# Side-chain requirements for a nanobody against HisH

The site on imidazole glycerol phosphate synthase subunit HisH posed a mixed chemical problem: a binder had to cover exposed hydrophobic side chains while accommodating the lysines and polar loops beside them. All structures and outcomes here were computed, and none was measured.

Target sequence: MVKALIVDYAAGNLFSIIKAFKYIGIDPIVSNNPKDWEKADLLVFPGQGNFSQAMLNLRNEEKDAIFRELLRKKPFLGICLGMQILFEESEEAPGVPGFGLFKGKVKKIPVNKIPHLGWNEVDLKRESTFFKNIPNRSFFYFVHSYYVDTKEDIIYGFTEYGIAFPSFIVKDNIIGVQFHPEKSSDKGVKFLSNVLEEIQKC

Starting nanobody: QLQLVESGGGLVQAGGSLRLSCTASGSTKDMGWFRQGPGKEREFVAYIDDSGSITYYADSVKGRFTISRDNAKNTLYLQMNSLKSEDTAVYYCAATTWEDDIVPVWGKGTRVTVSS

A model of the two together, with the target as the first chain:
């Protein structure tokens, strides 16, 4: 059984993620201890909250160096904010650097009605086993005011809301989604199940 | 807006038991317990869903702690058995609401001290 670990930084949508895994029949590990993170087969970074607060929590302790090392080798799923912190910086938190694993900047969505709240399509431009048996342009739940602007060749799916923004990225061991699979009903559960299945194959 | 008040903390000897309560000022959805030990970060302890049928526990407390809720009284409980010195912490109640089920509201905490 895949050991999925949810990073507990005492913020974000921890309860929703726990509930989603329990629904799949998986008991996740929930921990803020970096030693536990190394033992996991999959790291899940839940995503709600403030970019600066998340970076502060991860960099206020010895966690920064450990987390950076794990991002380079451990399967990782970043949800919403968890996807955004992988980039260099955010307009949400001027002067606060992200982890900079990928080049790019997190920007405010350039429309009057923010946050982008509700169900919207993910338009896949590349095939992915993480979307196995999930039709293209399936609906997922979004709640965010900022989006990733990147030229990195990692974008597998886009979503339209005023602009087309990356909603699904993949590079090596890293998976990032702007949507919330834990709140996306059957399609969200299927996405999470597909991720776990792919980790088990390794 | 929503207020959470924990109670039931105190001094107890190792191997003993305590029951914590958390009373909410209004209706809640998902609820849970966190704790913060001396010199440590706040950590997850237990979760219970809105119906009370789905529960989840941190490995460090599994088999010793039981989370439950009484929705008629807007009250969350944590039964703590076989207490160890490492369970010494301030215990915090957390809850989401039907209006905002993502960012939890936190209580002020109740102190539990386990002496050897």
């Amino acid at each position: 059984m895949v050991k999925a670990l949810i990073v507990d930084y005492a913020a974000g949508n921890l309860f929703s993620i726990i509930k989603a895994f329990k629904y799949i029949g998986i008991d996740p590990i929930v921990s803020n201890n970096p030693k536990d993170w190394e033992k996991a087969d999959l790291l899940v970074f839940p995503g709600q909250g403030n970019f600066s607060q998340a970076m502060l929590n991860l960099r206020n302790e010895e966690k920064d160096a450990i987390f950076r090392e794990l991002l380079r080798k451990k399967p990782f799923l970043g949800i919403c904010l968890g996807m955004q912190i992988l980039f260099e910086e955010s307009e949400e938190a001027p002067g606060v650097p992200g982890f900079g694993l990928f080049k790019g900047k997190v920007k405010k969505i350039p429309v009057n009605k923010i946050p982008h709240l509700g169900w919207n399509e993910v338009d896949l431009k590349r095939e992915s086993t993480f979307f196995k048996n999930i039709p293209n342009r399936s609906f997922f739940y979004f709640v965010h005011s900022y989006y990733v602007d990147t030229k990195e060749d990692i974008i597998y799916g886009f979503t339209e809301y005023g602009i087309a923004f990356p909603s699904f990225i993949v590079k090596d061991n890293i998976i990032g989604v702007q949507f919330h699979p834990e709140k996306s009903s059957d399609k969200g559960v299927k996405f999470l199940s597909n991720v776990l299945e792919e980790i088990q194959k390794c | 807006q929503l207020q959470l008040v924990e109670s039931g903390g105190g001094l107890v000897q190792a191997g003993g038991s305590l029951r914590l309560s958390c009373t909410a000022s209004g209706s809640t959805k998902d609820m849970g317990w966190f704790r913060q030990g001396p010199g440590k970060e706040r950590e997850f302890v237990a979760y219970i869903d809105d119906s009370g049928s789905i529960t989840y526990y941190a490995d460090s407390v599994k088999g010793r702690f039981t989370i439950s809720r009484d929705n008629a009284k807007n009250t969350l409980y944590l039964q703590m058995n076989s207490l160890k010195s490492e369970d010494t912490a301030v215990y915090y109640c957390a809850a989401t609401t039907w209006e905002d089920d993502i960012v939890p509201v936190w209580g002020k905490g109740t102190r539990v001290t386990v002496s050897s």

Numbering is sequential along each chain and follows no antibody scheme. In the starting model, binder Phe34, Phe44, Tyr47 and Tyr56 covered a patch including target Leu14, Phe15, Ile18 and Val30. Binder Asp30, Glu41 and Asp101 formed salt bridges with target Lys19, Lys63 and Lys183, respectively. Each trial made substitutions in the best binder so far, the incumbent, and was judged against it.

Trial 1. Lys29 to Ile was a predicted loss for binding. The lysine had no consistent target partner, yet the variant could not be placed reliably on HisH. The contacts did not explain this, and Lys29 stayed.

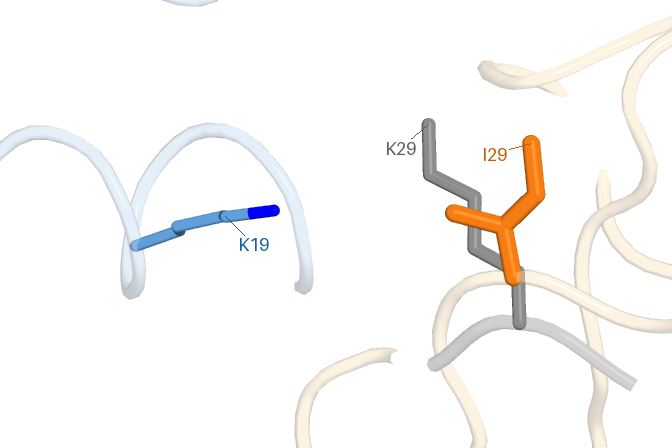
Lys29 to Ile near target Lys19, with the old side chain gray, the new one orange and the target blue. Throughout, dashed lines are the polar contacts of just the one model drawn; the text counts only contacts that most of the models share.

Trial 2. With Pro104 to Tyr, the binder was predicted to bind better. Proline had only grazed target Gly12, whereas tyrosine lay against Gly12, Asn13 and Phe15 and hydrogen-bonded to the backbone of Leu14 and Phe15. Both the larger surface and the backbone NH, which proline lacks, may have helped. This variant became the incumbent.

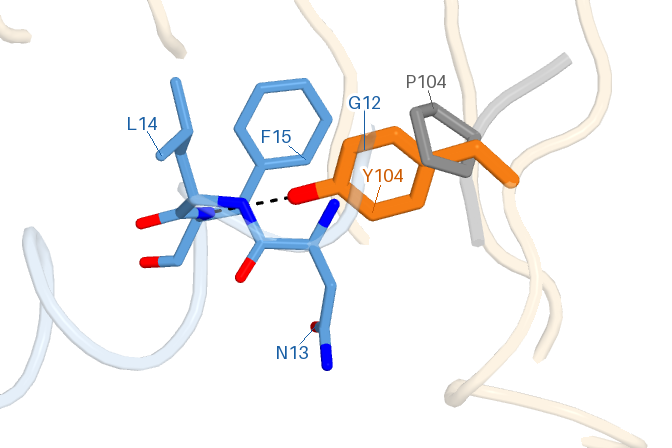
Pro104 to Tyr beside target Gly12, Asn13, Leu14 and Phe15.

Trial 3. The Tyr47 to Gln variant engaged the target less strongly than the incumbent in the prediction. The ring had rested on target Phe15 and Ile18, and no dependable bound arrangement emerged without it. A flexible amide was probably a poor cover for this hydrophobic helix face, and Tyr47 was retained.

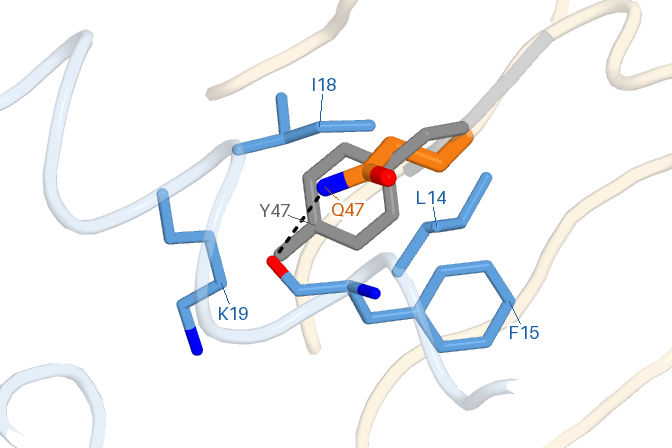
Tyr47 to Gln beside target Phe15 and Ile18.

Trial 4. For Ile102 to Asn, predicted affinity improved over the incumbent. Isoleucine had leaned on target Val143. Asparagine kept that contact and added hydrogen bonds to target Gln48 and Lys183, along with a backbone hydrogen bond to Gln48. An amide, able both to donate and to accept, apparently suited these polar loops, and Asn102 was carried forward.

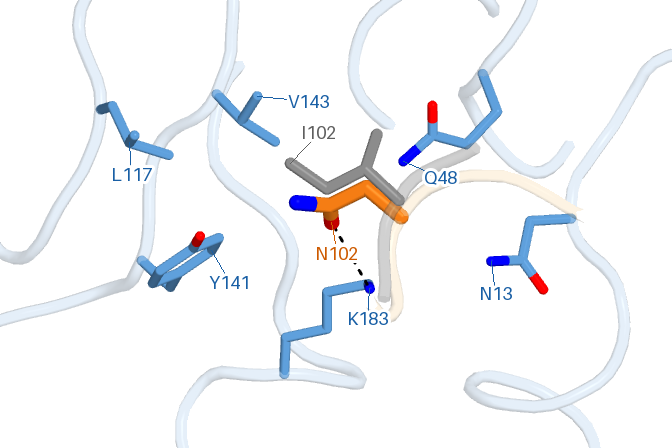
Ile102 to Asn among target Gln48, Val143 and Lys183.

Trial 5. In the Asn102 to Leu variant, the binder's modelled hold was weaker. Leucine touched target Tyr141, Val143 and Lys183 and made a backbone hydrogen bond to Asn13, but its side chain could not bond to Gln48 or Lys183. As with isoleucine, packing seemed worth less here than polar pairing. Asn102 stayed.

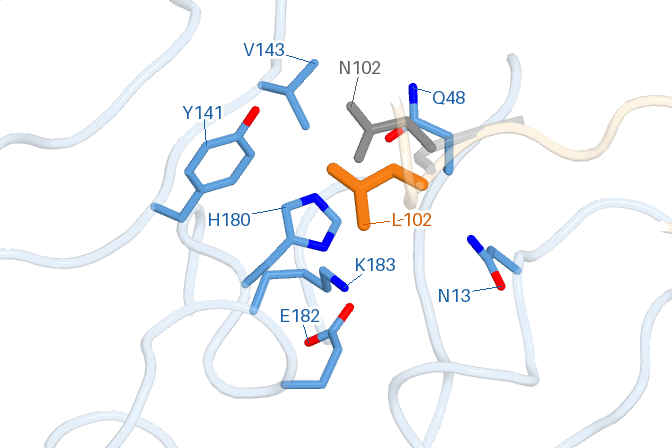
Asn102 to Leu among target Gln48, Tyr141, Val143 and Lys183.

Trial 6. Asp101 to Ala was a computed loss for binding and was dropped. Aspartate had formed a salt bridge with target Lys183 and backbone hydrogen bonds to Asn13 and Lys183. Alanine only brushed those residues, suggesting that the charge pair also helped hold the binder's loop in place.

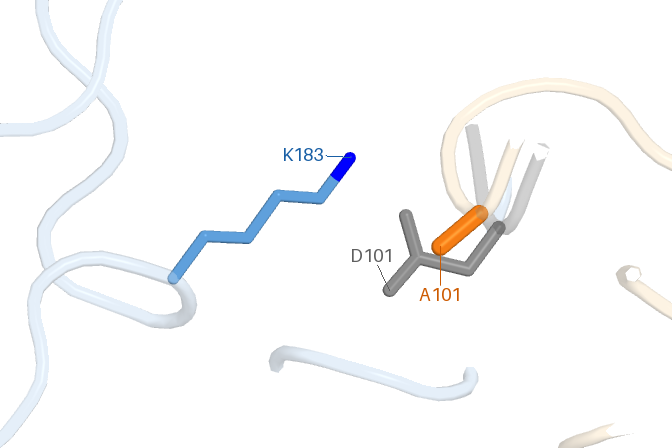
Asp101 to Ala beside target Lys183.

Trial 7. As for Gly32 to Ala, the binder ended up with far worse predicted binding. Glycine had sat just within reach of target Phe15, and the alanine variant had no trustworthy placement. Even a methyl group may have crowded that ring or the binder residues around it. Gly32 was kept.

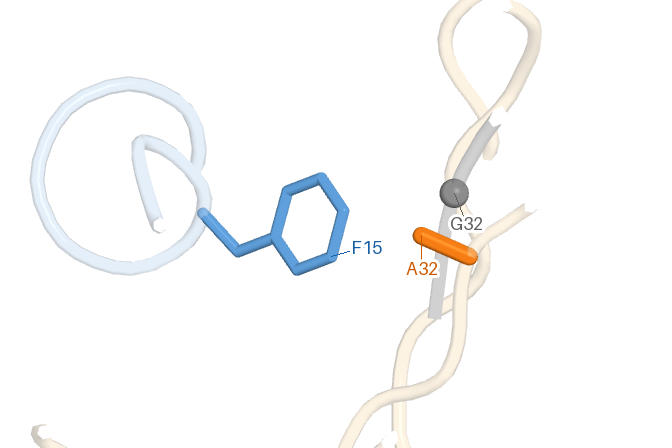
Gly32 to Ala beside target Phe15.

Trial 8. The variant combining Asp101 to Asn and Asn102 to Arg was predicted to engage far less strongly than the incumbent, and was set aside. The original pair had bonded to target Asn13, Gln48 and Lys183, while the new pair yielded no reliable complex. Removing an acid and adding a cation beside a lysine was plausibly unfavorable, though the two effects could not be separated.

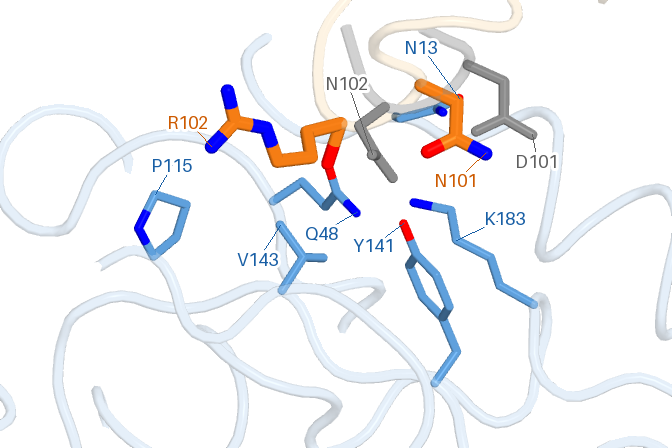
Asp101 to Asn and Asn102 to Arg near target Asn13, Gln48 and Lys183.

Trial 9. For Thr96 to Ala, Val103 to Asn and Tyr104 to Glu together, predicted affinity declined. Binder positions 96 and 103 remained peripheral. Glutamate kept tyrosine's target partners, Asn13, Leu14 and Phe15, and bonded more extensively to their backbone. New salt bridges appeared elsewhere, but binder Phe44 lost its contacts with target Asp8 and Leu14. The added polar contacts may not have offset that loss, and none of the substitutions was kept.

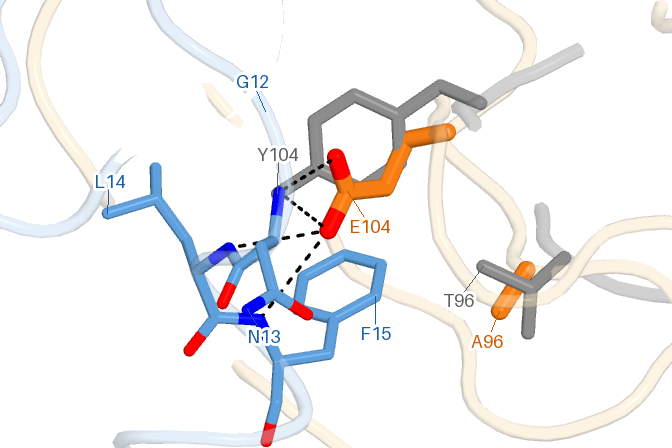
Tyr104 to Glu and Thr96 to Ala near target Gly12, Asn13, Leu14 and Phe15.

Trial 10. With Asp30 to Lys and Tyr56 to Phe, the modelled hold was far weaker. Asp30 had contacted target Phe15, while Tyr56 had spanned a surface including target Ile18, Pro28 and Val30 and bonded to the backbone of the latter two. The variant could not be positioned with confidence and was dropped. Either a positive charge near target Lys19 or the missing hydroxyl could have been responsible.

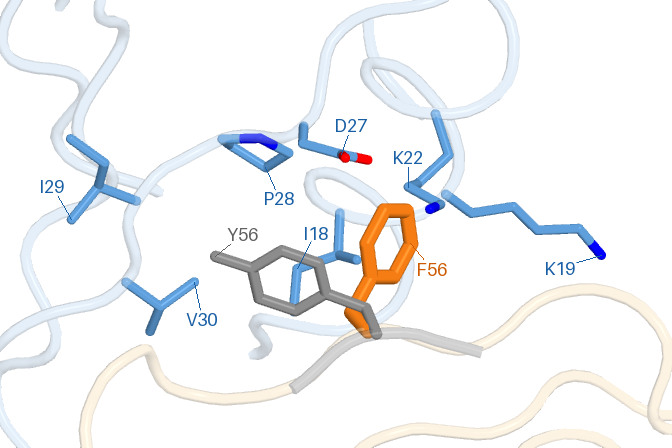
Tyr56 to Phe, laid onto the earlier design's pose, near target Ile18, Pro28 and Val30.

Trial 11. Thr96 to Asp, Asn102 to Asp and Tyr104 to Glu were together a large predicted loss. Asp96 met target Phe15, Asp102 traded hydrogen bonds with target Gln48 for a salt bridge to Lys183, and Glu104 again bonded to target backbone. Binder Phe44 also lost target Leu14. Clustering new acids around binder Asp101 may have cost too much in repulsion and desolvation. The incumbent stood.

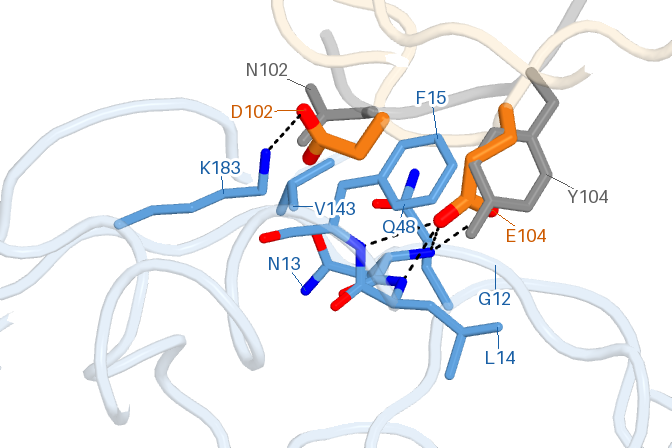
Asn102 to Asp and Tyr104 to Glu near target Phe15, Gln48 and Lys183.

Trial 12. With Ile54 to Glu, Thr96 to Asp and Val103 to Asn, the binder was expected to bind better. The new side chains offered little explanation: Glu54 largely gave up isoleucine's contact with target Lys22, Asp96 skimmed target Gly12 and Phe15, and Asn103 had no steady partner. The benefit may have been indirect, since binder Asp30 paired with target Lys19, and binder Phe34 and Arg42 reached target Ala10, although contacts with Asn13 were lost. All three substitutions were carried forward.

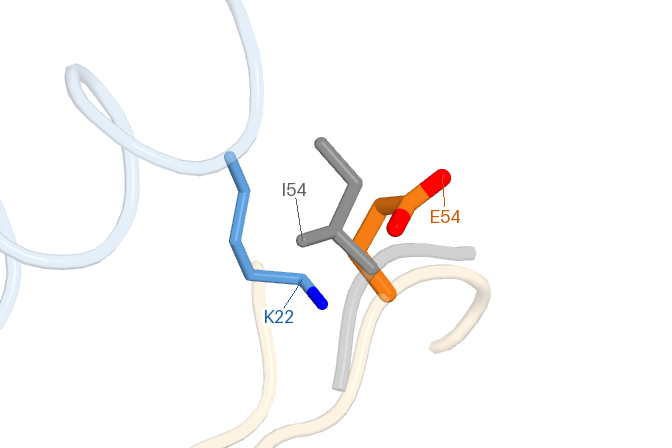
Ile54 to Glu beside target Lys22.

Trial 13. The Gly32 to Gln variant engaged far less strongly than the incumbent in the prediction. Glycine had again lain at the edge of target Phe15, and its replacement left no credible complex. Together with the alanine result, this suggested a lack of room, whatever the polarity. Gly32 stayed.

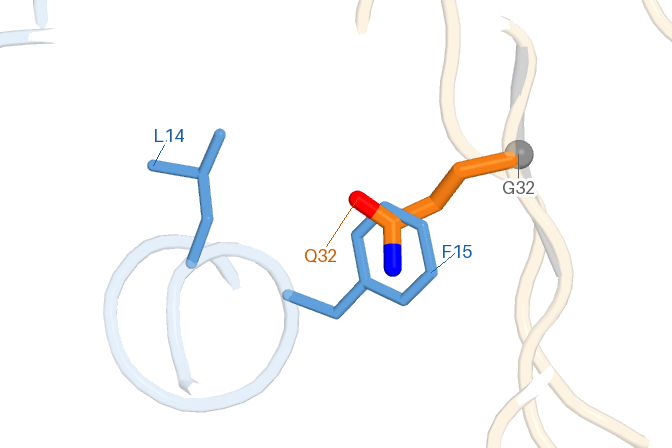
Gly32 to Gln, laid onto the earlier design's pose, near target Leu14 and Phe15.

Trial 14. For Thr55 to Gln, predicted affinity showed no real departure from the incumbent. Both residues made only marginal contact with target Lys22, and a hydrogen bond between binder Glu41 and target Asn60 disappeared without evident cost. The side chain at binder position 55 seemed to matter little, and Thr55 remained.

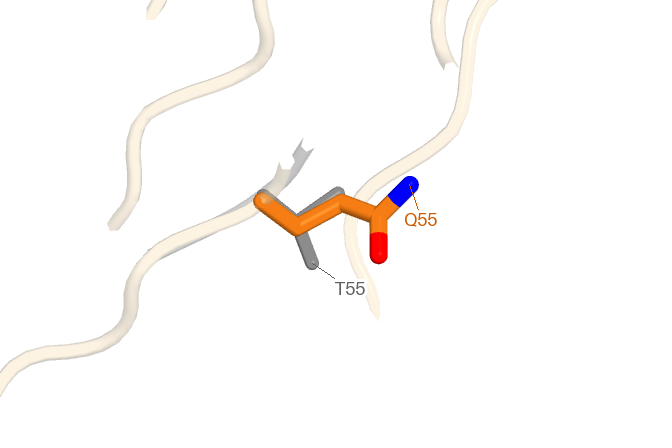
Thr55 to Gln, with no target residue close enough to be drawn.

Trial 15. In the Tyr47 to Glu variant, the computed hold was far weaker. Tyrosine had covered target Phe15, and glutamate gave no dependable binding geometry. Like glutamine, it removed the aromatic surface, and burying a charge there would probably have added a further penalty. Tyr47 was retained.

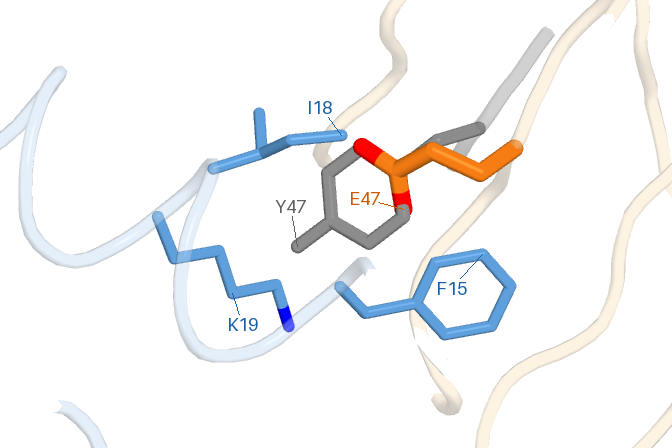
Tyr47 to Glu near target Phe15, Ile18 and Lys19.

Trial 16. Tyr56 to Phe alone was a predicted gain for binding and joined the incumbent. The ring still sat on target Ile18, Pro28 and Val30, while giving up Lys22 and the hydrogen bond to the Pro28 backbone. That bond may not have repaid the cost of stripping water from the hydroxyl. The result pointed to Asp30 to Lys as the likely liability in trial 10, although the surrounding sequence had since changed.

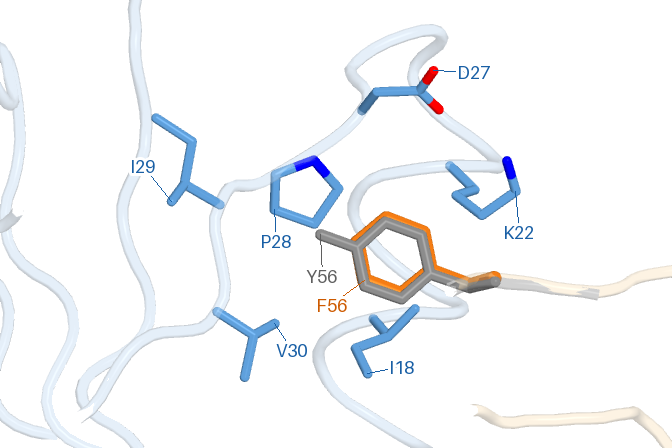
Tyr56 to Phe among target Ile18, Lys22, Pro28 and Val30.

Trial 17. As for Glu54 to Ile with Asp96 to Leu, the binder ended up with better predicted binding. The restored isoleucine lay along target Lys22 and leucine settled against target Phe15, where the acids had made only glancing contact. Binder Ala94 also met target Phe15, and binder Asp101 regained its salt bridge with target Lys183, while contacts with target Ala10 were lost. Better nonpolar packing was a plausible cause, though neither substitution could be credited alone. Both were kept.

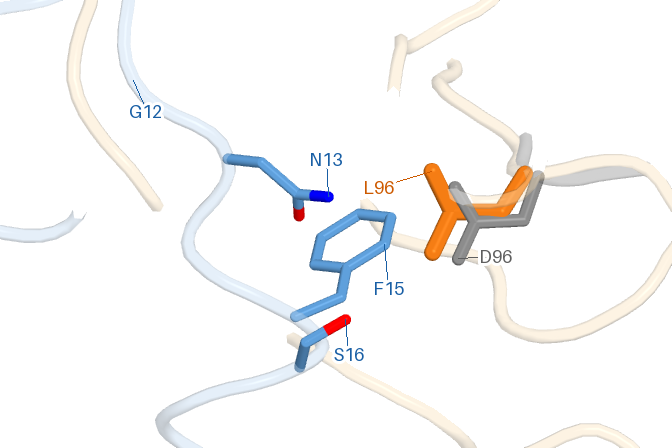
Asp96 to Leu near target Gly12, Asn13, Phe15 and Ser16.

The design from trial 17 was the best overall: QLQLVESGGGLVQAGGSLRLSCTASGSTKDMGWFRQGPGKEREFVAYIDDSGSITFYADSVKGRFTISRDNAKNTLYLQMNSLKSEDTAVYYCAALTWEDDNNYVWGKGTRVTVSS

It differed from the start by Tyr56 to Phe, Thr96 to Leu, Ile102 to Asn, Val103 to Asn and Pro104 to Tyr. Its predicted binding was far better, and its interface was modelled with confidence.

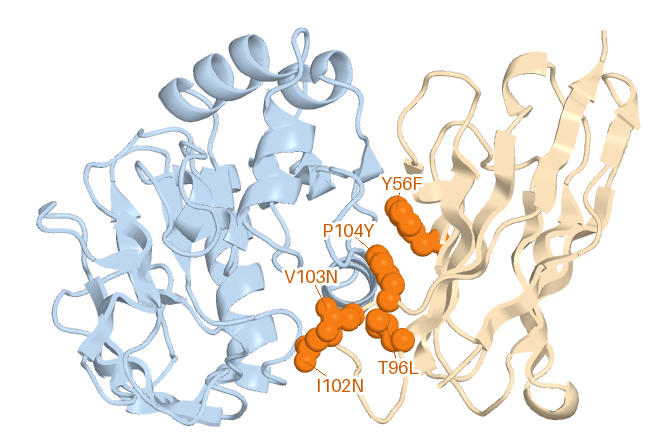
The final complex, with the target pale blue, the binder pale orange and side chains that differ from the start as orange spheres.

The predictions favored a hydrophobic cover over target Leu14, Phe15, Ile18 and Val30. Binder Phe34, Phe44 and Ala94 contributed but were never varied. Tyrosine was preferred at binder positions 47 and 104, and phenylalanine at 56, while Ile54 and Leu96 were supported only as a pair. The polar edge favored an acid at binder position 101 and a small neutral amide at 102, both facing target Lys183, and probably an acid at binder position 30 facing target Lys19.

The predictions disfavored replacing binder Gly32 with anything larger, exchanging Tyr47 for an amide or acid, and putting aliphatic residues at 102. Combinations that brought positive charge near the target's lysines or crowded acids around binder Asp101 also fared poorly. Binder position 55 tolerated glutamine, Asn103 was never tested alone, and Lys29 was preferred to isoleucine despite having no steady target contact.